# Side-chain replacements in a minibinder against an HxlR-type protein

The target is an HTH hxlR-type domain-containing protein, a member of a helix-turn-helix family of DNA-binding regulators.

Target sequence, possibly one domain of the protein: MKQCQSFQCPVEATLQLIGGKYKTLILWHLIGKTLRFNELSKLITSATPKMLTQQLRELEDNGLINRTVYPVVPPKVEYALTDFGKTIIPILESMCSWGTDYLEKNNNTAPICPSMLNKESI

Starting binder, 87 residues: HPSPKEKLEKKQRKKFHKQLKKEMAEDIGEWTRKINNGQVSEKLYSEIIDAQSILADAVKEAAEAQLIKQKHQVGALKDKIKYMLSQ

Backbone model:
Amino acid sequence: MKQCQSFQCPVEATLQLIGGKYKTLILWHLIGKTLRFNELSKLITSATPKMLTQQLRELEDNGLINRTVYPVVPPKVEYALTDFGKTIIPILESMCSWGTDYLEKNNNTAPICPSMLNKESI
Amino acid sequence: HPSPKEKLEKKQRKKFHKQLKKEMAEDIGEWTRKINNGQVSEKLYSEIIDAQSILADAVKEAAEAQLIKQKHQVGALKDKIKYMLSQ
């Protein structure tokens, strides 16, 4: 058992909240944005609709995102970071910077990172 | 000066968009009545709201993109909502 999984390793707490491919990507795409389900689905094409729905519910239950239902017909549902969710942004930005450097060293076919960073698309 | 072919294509697209919007409005009216009659649980209500929002976006995309193939996506979303309402 590694010491990171003990009392002395807070990284496990972070991973329980934001860990995994889909939760981190959802949080990343919500930086500075309010998005609808179909917009997120287009940005995270590897997730099935069922999986994306479940991940959004877990993020909402943990207080990282807001789900807003507008009182209109047809219903309008949007997702955005909470104030608590915004505290994770520095971590997400560090992940993006590291990943960008890694991809540039290995190839130029990086995924599009549309929101907070002024990056070239490939 | 649109050609006769271009005039026909524009008319067909307008008819397609009008039909999709009409079908969506009729479906939402029926689904809202079932929700208002208290026939669904709180959890199922939330799921139906999400599905209706997704359907509304899909209909808008079909109209804006003028892509006939998205008609199947709209149909699949309607079937999902009908299934949710039957639980």

The site combines a helical region with strands and the loop between them. The binder's second helix initially runs past target R36, F37, N38, K42, R57 and R67, and lies against V69, P74, P75 and V77. All structures and binding effects here are computed, and only experiment could confirm them.

Each step modifies the best design so far, called the baseline. Replacements are always in the binder, and their contact partners are in the target.

## Step 1: S46D, D50F, I54E

All three positions lie in helix 2. S46 hydrogen-bonds to target R67, D50 forms a salt bridge with that arginine, and I54 rests on F37 while its backbone bonds to N38.

If these replacements are introduced, binding is predicted to weaken. The variant cannot be placed reliably, but plausible costs are removing R67's salt-bridge partner and putting a charge against F37. The starting design remains the baseline.

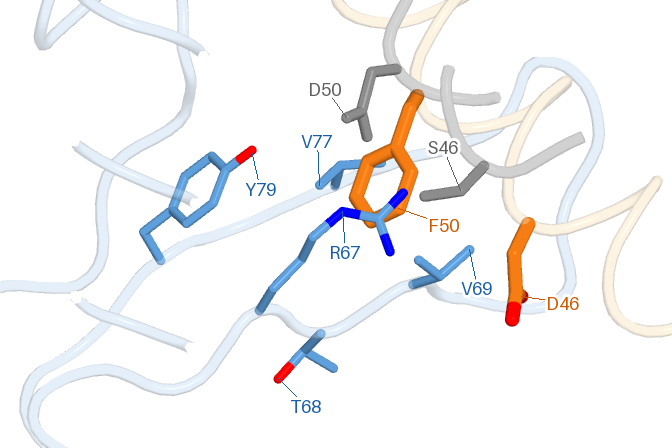
D50F and S46D laid onto the baseline pose near target R67, V69 and V77, with old side chains gray, new ones orange and target residues blue. Only one of the repeated predictions is pictured each time, with dashes for its possible hydrogen bonds; a bond that most other predictions lack is treated as absent in the text.

## Step 2: I28L, E47L, A56L

I28 in helix 1 grazes target V73. In helix 2, E47 pairs with R57 and A56 sits against P74.

The model returns impaired binding, with no dependable pose, and the variant is dropped. Leucine may be too bulky where alanine meets P74, though the three effects cannot be separated.

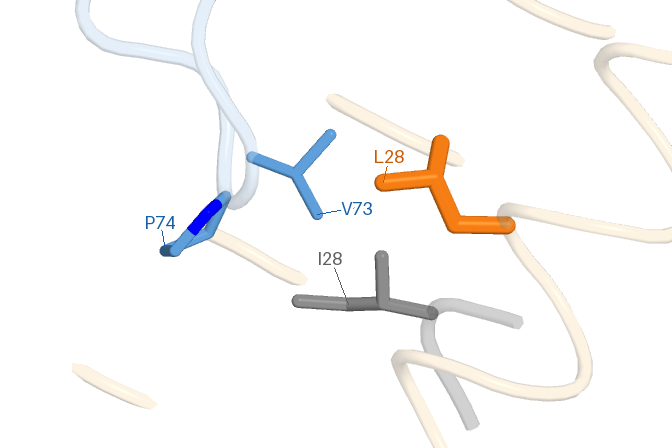
I28L laid onto the baseline pose beside target V73 and P74.

## Step 3: E47K, A58E

These helix 2 replacements reverse the charge of E47, the partner of target R57, and enlarge A58, which only brushes N38.

In silico, affinity improves greatly, and this becomes the baseline. K47 hardly reaches R57, while E58 lies against N38 and hydrogen-bonds to it. The pose also shifts, bringing helix 1 onto the target's helical region: binder R13 bonds to S41 and leans on K42, and F16 meets S41. That added surface may matter more than either new side chain.

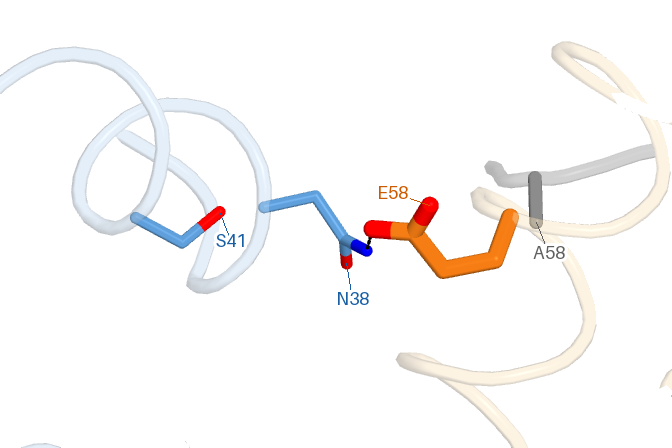
A58E with target N38 and S41.

## Step 4: Q52Y, E58A, K78Y

Q52 in helix 2 touches target P75, E58 holds its bond to N38, and K78 in helix 3 has no lasting contact.

The binder with these replacements is a stronger predicted hit and takes over as the baseline. Y52 spreads across V73, P74 and P75, and Y78 also reaches P75. Aromatic rings stack well on prolines, which probably outweighs the loss of E58's contacts and of the salt bridge from binder E61 to K42. Neither tyrosine can be credited alone.

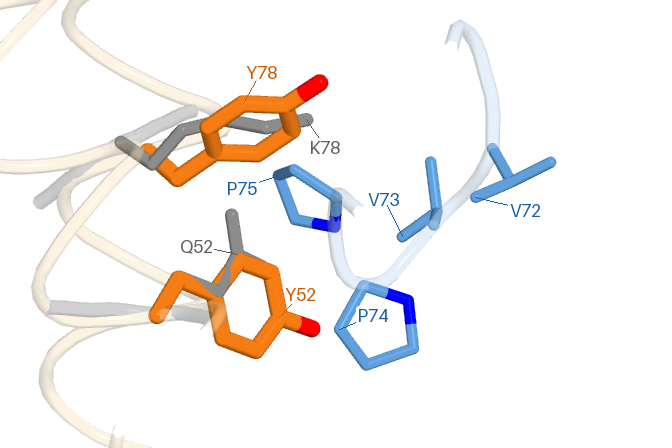
Q52Y and K78Y with the target loop from V72 to P75.

## Step 5: L20Y, E23W, S53L

In helix 1, L20 lies on target P49, and E23 contacts P49 and K50, bonding to the K50 backbone. S53 in helix 2 touches V77 and bonds to the backbone of P75 and V77.

Introduced into the baseline, these replacements produce a large loss in predicted binding and are discarded. No trustworthy pose emerges. All three add bulk at occupied positions, and leucine cannot reproduce serine's side-chain hydrogen bonding, so crowding and lost bonds are both plausible.

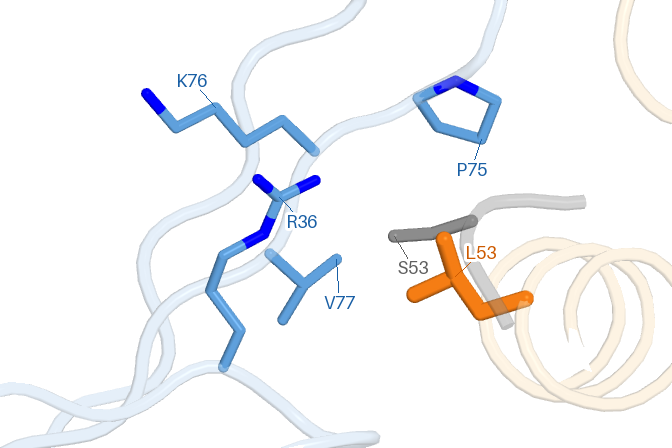
S53L with target R36, P75, K76 and V77.

## Step 6: I49F, Y52R, E61K

Along helix 2, I49 nestles against target V69 and P75, Y52 covers V73 through P75, and E61 hydrogen-bonds to N38.

These changes render the binder far less potent in the model, with its placement uncertain, so the baseline stands. Phenylalanine may not fit the isoleucine's space, and the added positive charge seems ill suited to a nonpolar loop and to the neighborhood of target K42.

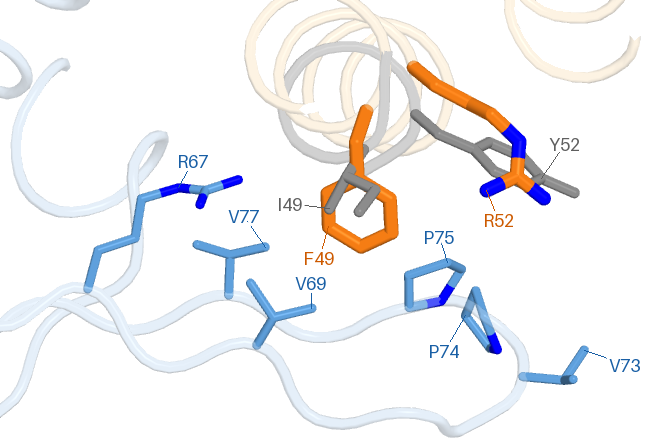
I49F and Y52R with target V69, V73, P74, P75 and V77.

## Step 7: S46R, I54V

S46 supplies hydrogen bonds to target R67, and I54, further along helix 2, rests on F37.

With both replaced, binding is expected to stay about the same, and the baseline is kept. R46 lies against R57 and R67 and forms a salt bridge with target E60, which may offset the repulsion between arginines. V54 still reaches F37, suggesting that a slightly smaller hydrophobic residue suffices.

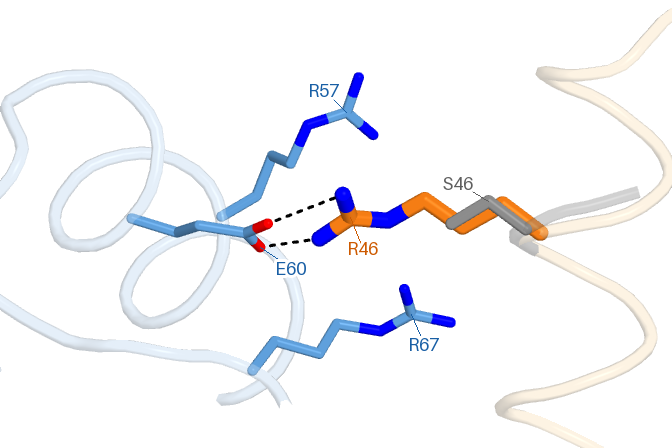
S46R with target R57, E60 and R67.

## Step 8: Y52R, K71N, Y78R

Y52 covers the target's V73–P75 stretch. From helix 3, Y78 meets P75 and K71 skims P74.

The computed result is severely impaired binding, with no reliable pose, and nothing is retained. Exchanging both rings for arginines probably leaves the prolines with poor partners. Y52R also features in step 6, but never appears alone.

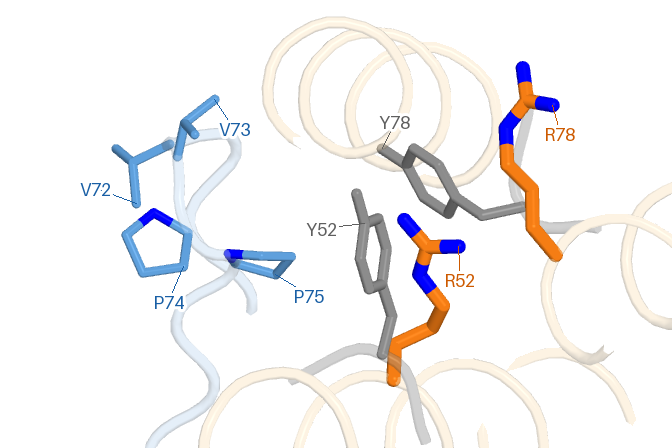
Y52R and Y78R with target V72, V73, P74 and P75.

## Step 9: G29A, A62K, Q66M

G29 is in helix 1, A62 in a loop and Q66 in helix 3. None has a persistent target contact.

In silico, affinity is on par with the baseline, which stays. The new residues do not engage the target either, which likely explains the indifference.

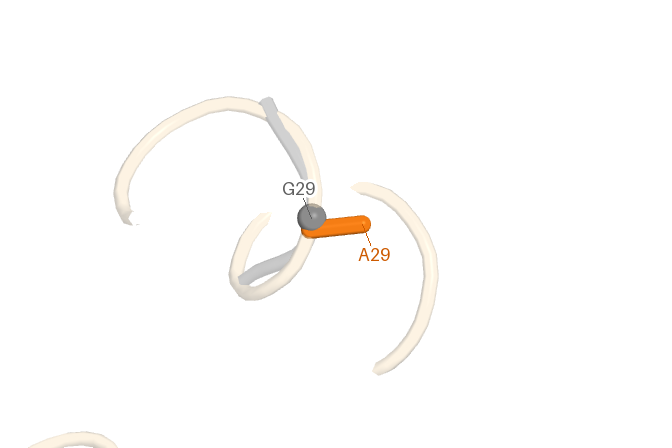
G29A, with no target residue near enough to be drawn.

## Step 10: I49L, D57W

In helix 2, I49 contacts target V69 and P75, while D57 forms a salt bridge with R36 and touches N38.

This binder is a comparable hit by prediction and is not adopted. L49 keeps the same partners, and W57 lies across R36, N38 and E39. Binder S53 gains a bond to R36, the I54 backbone bonds to N38, and E61 pairs with K42 again. However, S53 lets go of V77 and S46 loses its backbone bond to R67, so gains and losses seem to cancel.

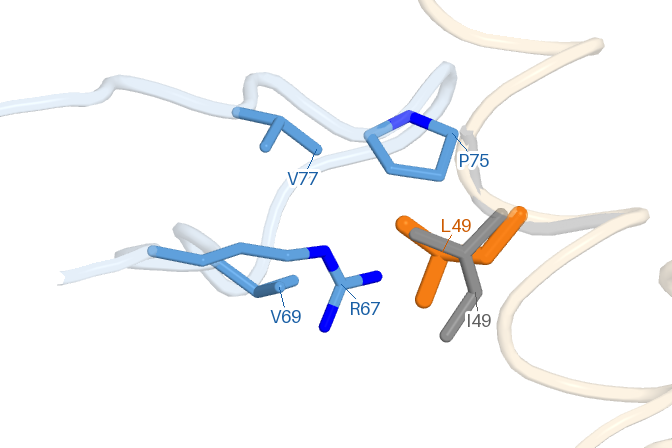
I49L with target R67, V69, P75 and V77.

## Step 11: R13E, F16D, I54L

In helix 1, R13 hydrogen-bonds to target N38 and S41 and leans on K42, while F16 sits among F37, S41 and P49. I54 meets F37 from helix 2.

Together these replacements produce a large loss in modelled binding and are set aside. E13 and E61 both form salt bridges with K42, and L54 still touches F37. But position 13 loses its hydrogen bonds, and D16 only grazes S41 and P49. New ion pairs apparently cannot make up for those bonds and the aromatic packing.

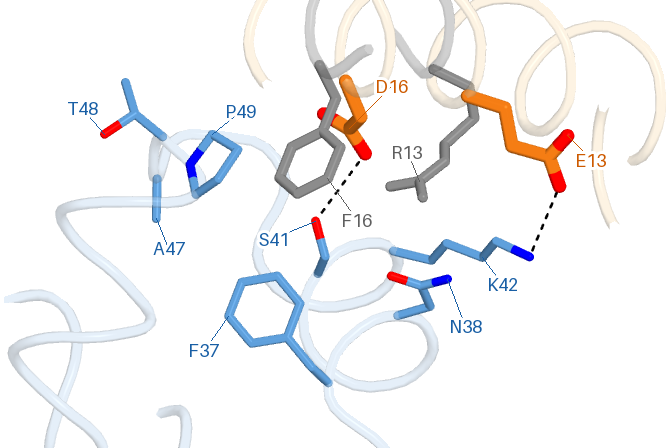
F16D and R13E with target F37, N38, S41, K42 and P49.

## Step 12: Y52Q, K71Y

Y52 in helix 2 spans target V73, P74 and P75, and K71 in helix 3 just reaches P74.

The pair renders the binder neither more nor less potent in the calculation, leaving the baseline in place. Q52 retains only P75, while Y71 settles onto P74. A ring arriving from helix 3 may compensate for the one removed from helix 2.

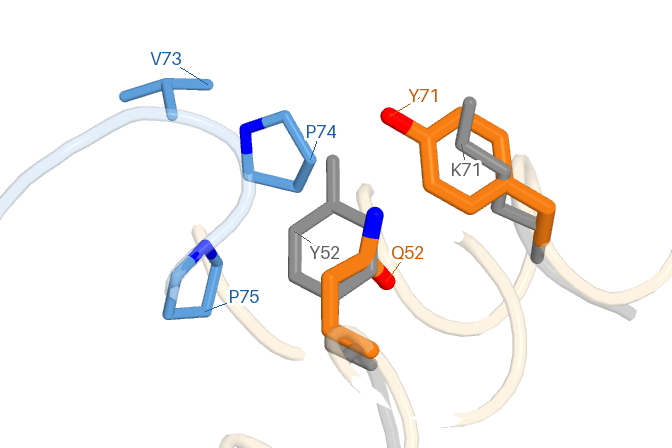
Y52Q and K71Y with target V73, P74 and P75.

## Step 13: P2H, Y45L, K47E

P2 near the N-terminus and Y45 in helix 2 make no regular target contact, and K47 brushes R57.

If these are introduced, predicted binding stays about the same, so the baseline holds. H2 and L45 remain off the interface, and E47 barely reaches R57, without recovering its original salt bridge. The charge here seems unimportant in this pose. With position 58 already back to alanine, neither step 3 replacement looks essential now, and the contacts do not explain why the pose first moved.

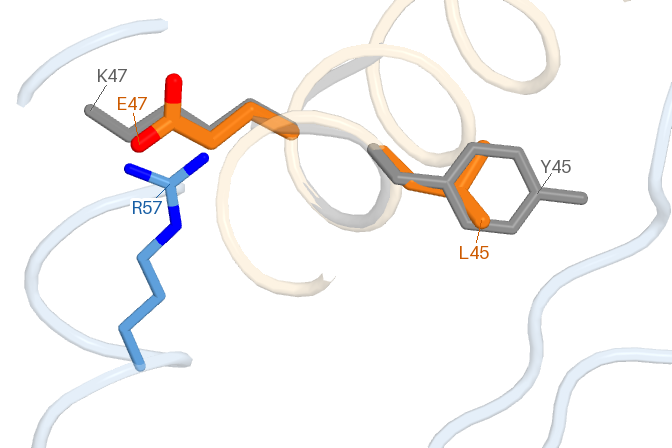
K47E and Y45L with target R57.

## Step 14: R13K, E23K, A56E

In helix 1, R13 bonds to target N38 and S41, and E23 contacts P49 and the K50 backbone. A56 in helix 2 abuts P74.

The model reports greatly impaired binding and cannot settle on a pose, so the variant is dropped. K23 would bring like charge toward K50, and E56 would press a carboxylate against proline. Either could contribute, as could losing the arginine.

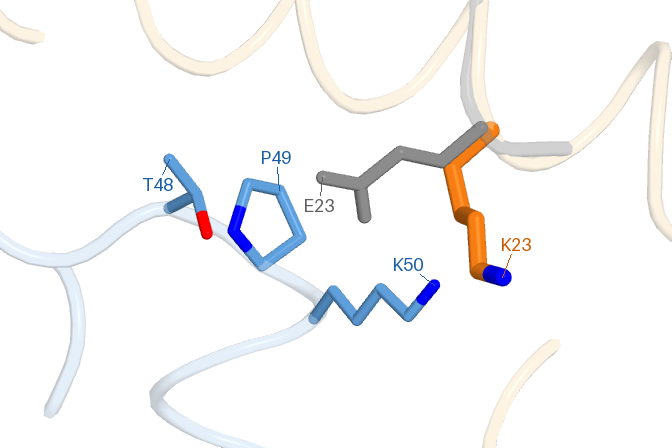
E23K laid onto the baseline pose near target T48, P49 and K50.

## Step 15: Q19F, I49D

Q19 in helix 1 lies along target T48 and P49, and I49 in helix 2 contacts V69 and P75.

In silico, affinity declines sharply from the baseline, which is retained. The variant has no well-defined pose. Burying aspartate against valine and proline is a likely penalty, although F19 may share the responsibility.

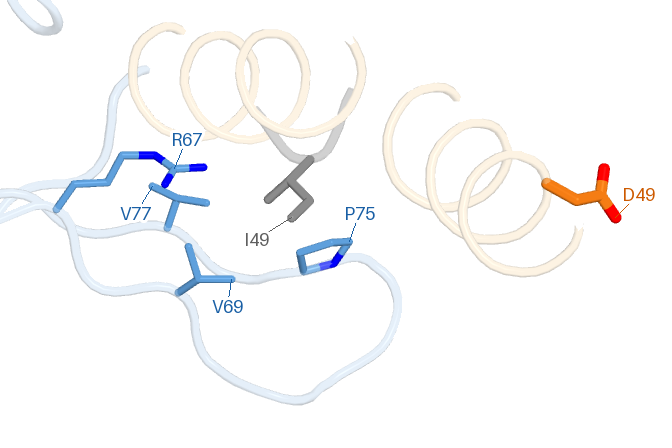
I49D laid onto the baseline pose near target R67, V69, P75 and V77.

## Step 16: R13K, F16A, I54A

R13 bonds to target N38 and S41, while F16 and I54 converge on F37 from helices 1 and 2.

The resulting binder is a weaker predicted hit and is not kept. K13 touches K42 without arginine's hydrogen bonds, A16 only skims S41 and K42, and A54 offers just a backbone bond to N38. Binder Q19 and L20 lose T48 and P49, respectively, and S46 loses its backbone bond to R67. New contacts, including binder K15 with T45 and D27 with K50, apparently cannot repay the loss of packing and hydrogen bonds.

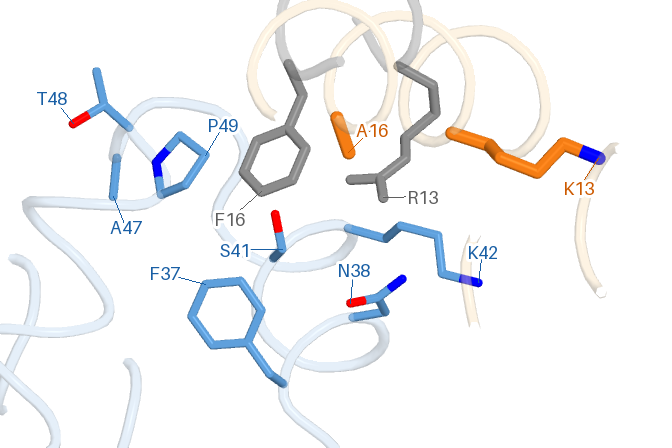
F16A and R13K with target F37, N38, S41, K42 and P49.

## Step 17: K10E, E23D, A62E

K10 in helix 1 and A62 in a loop have no stable target contact. E23 lies against P49 and K50 and bonds to the K50 backbone.

Introduced into the baseline, this set produces a large loss in computed binding, with no credible pose, and is discarded. Aspartate keeps the charge but may be too short to reach that backbone. The other added acids could also have indirect effects.

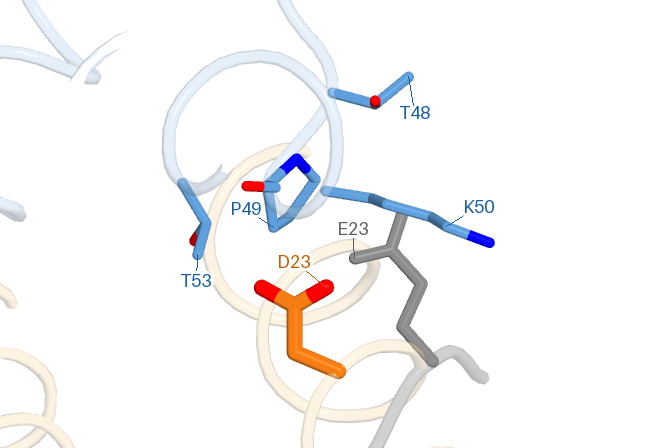
E23D laid onto the baseline pose near target T48, P49, K50 and T53.

## What this target wants from a binder

The best design is the one from step 4, carrying E47K, Q52Y and K78Y. Its predicted binding is far better than the start's, and its interface is modelled with confidence.

Final sequence: HPSPKEKLEKKQRKKFHKQLKKEMAEDIGEWTRKINNGQVSEKLYSKIIDAYSILADAVKEAAEAQLIKQKHQVGALYDKIKYMLSQ

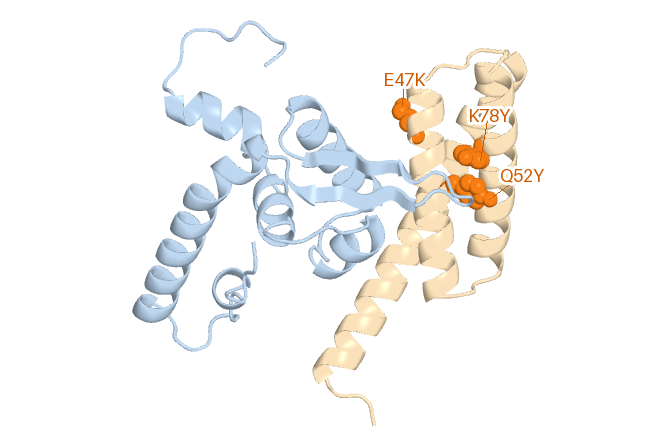
The whole final complex, with the target pale blue, the binder pale orange and side chains that differ from the start as orange spheres.

The predictions favor a binder that engages both the target's helical region and its proline-rich loop, although grouped replacements leave individual contributions uncertain. On helix 1, they favor arginine at 13 for bonding to target N38 and S41, and an aromatic residue at 16 against F37 and P49. Binder Q12 bonds to T45, and Q19 and L20 help cover P49. Glutamate is preferred at 23, beside the K50 backbone, since every variant replacing it fares far worse.

On helix 2, the model favors medium aliphatic residues at 49 and 54, facing target V69 and F37, respectively. Small residues suit 53 and 56, with serine bonding to the target backbone and alanine meeting P74. Binder D50 and D57 pair with R67 and R36, and E61 bonds to N38. Positions 46 and 57 can trade their contacts for others, and 47 accepts either charge. The target's P74 and P75 favor aromatic cover, from tyrosine at 78 together with one at 52 or perhaps 71.

The predictions argue against charges facing the nonpolar loop or F37, extra bulk at 53 and 56, and giving up the packing of F16 for a salt bridge nearby.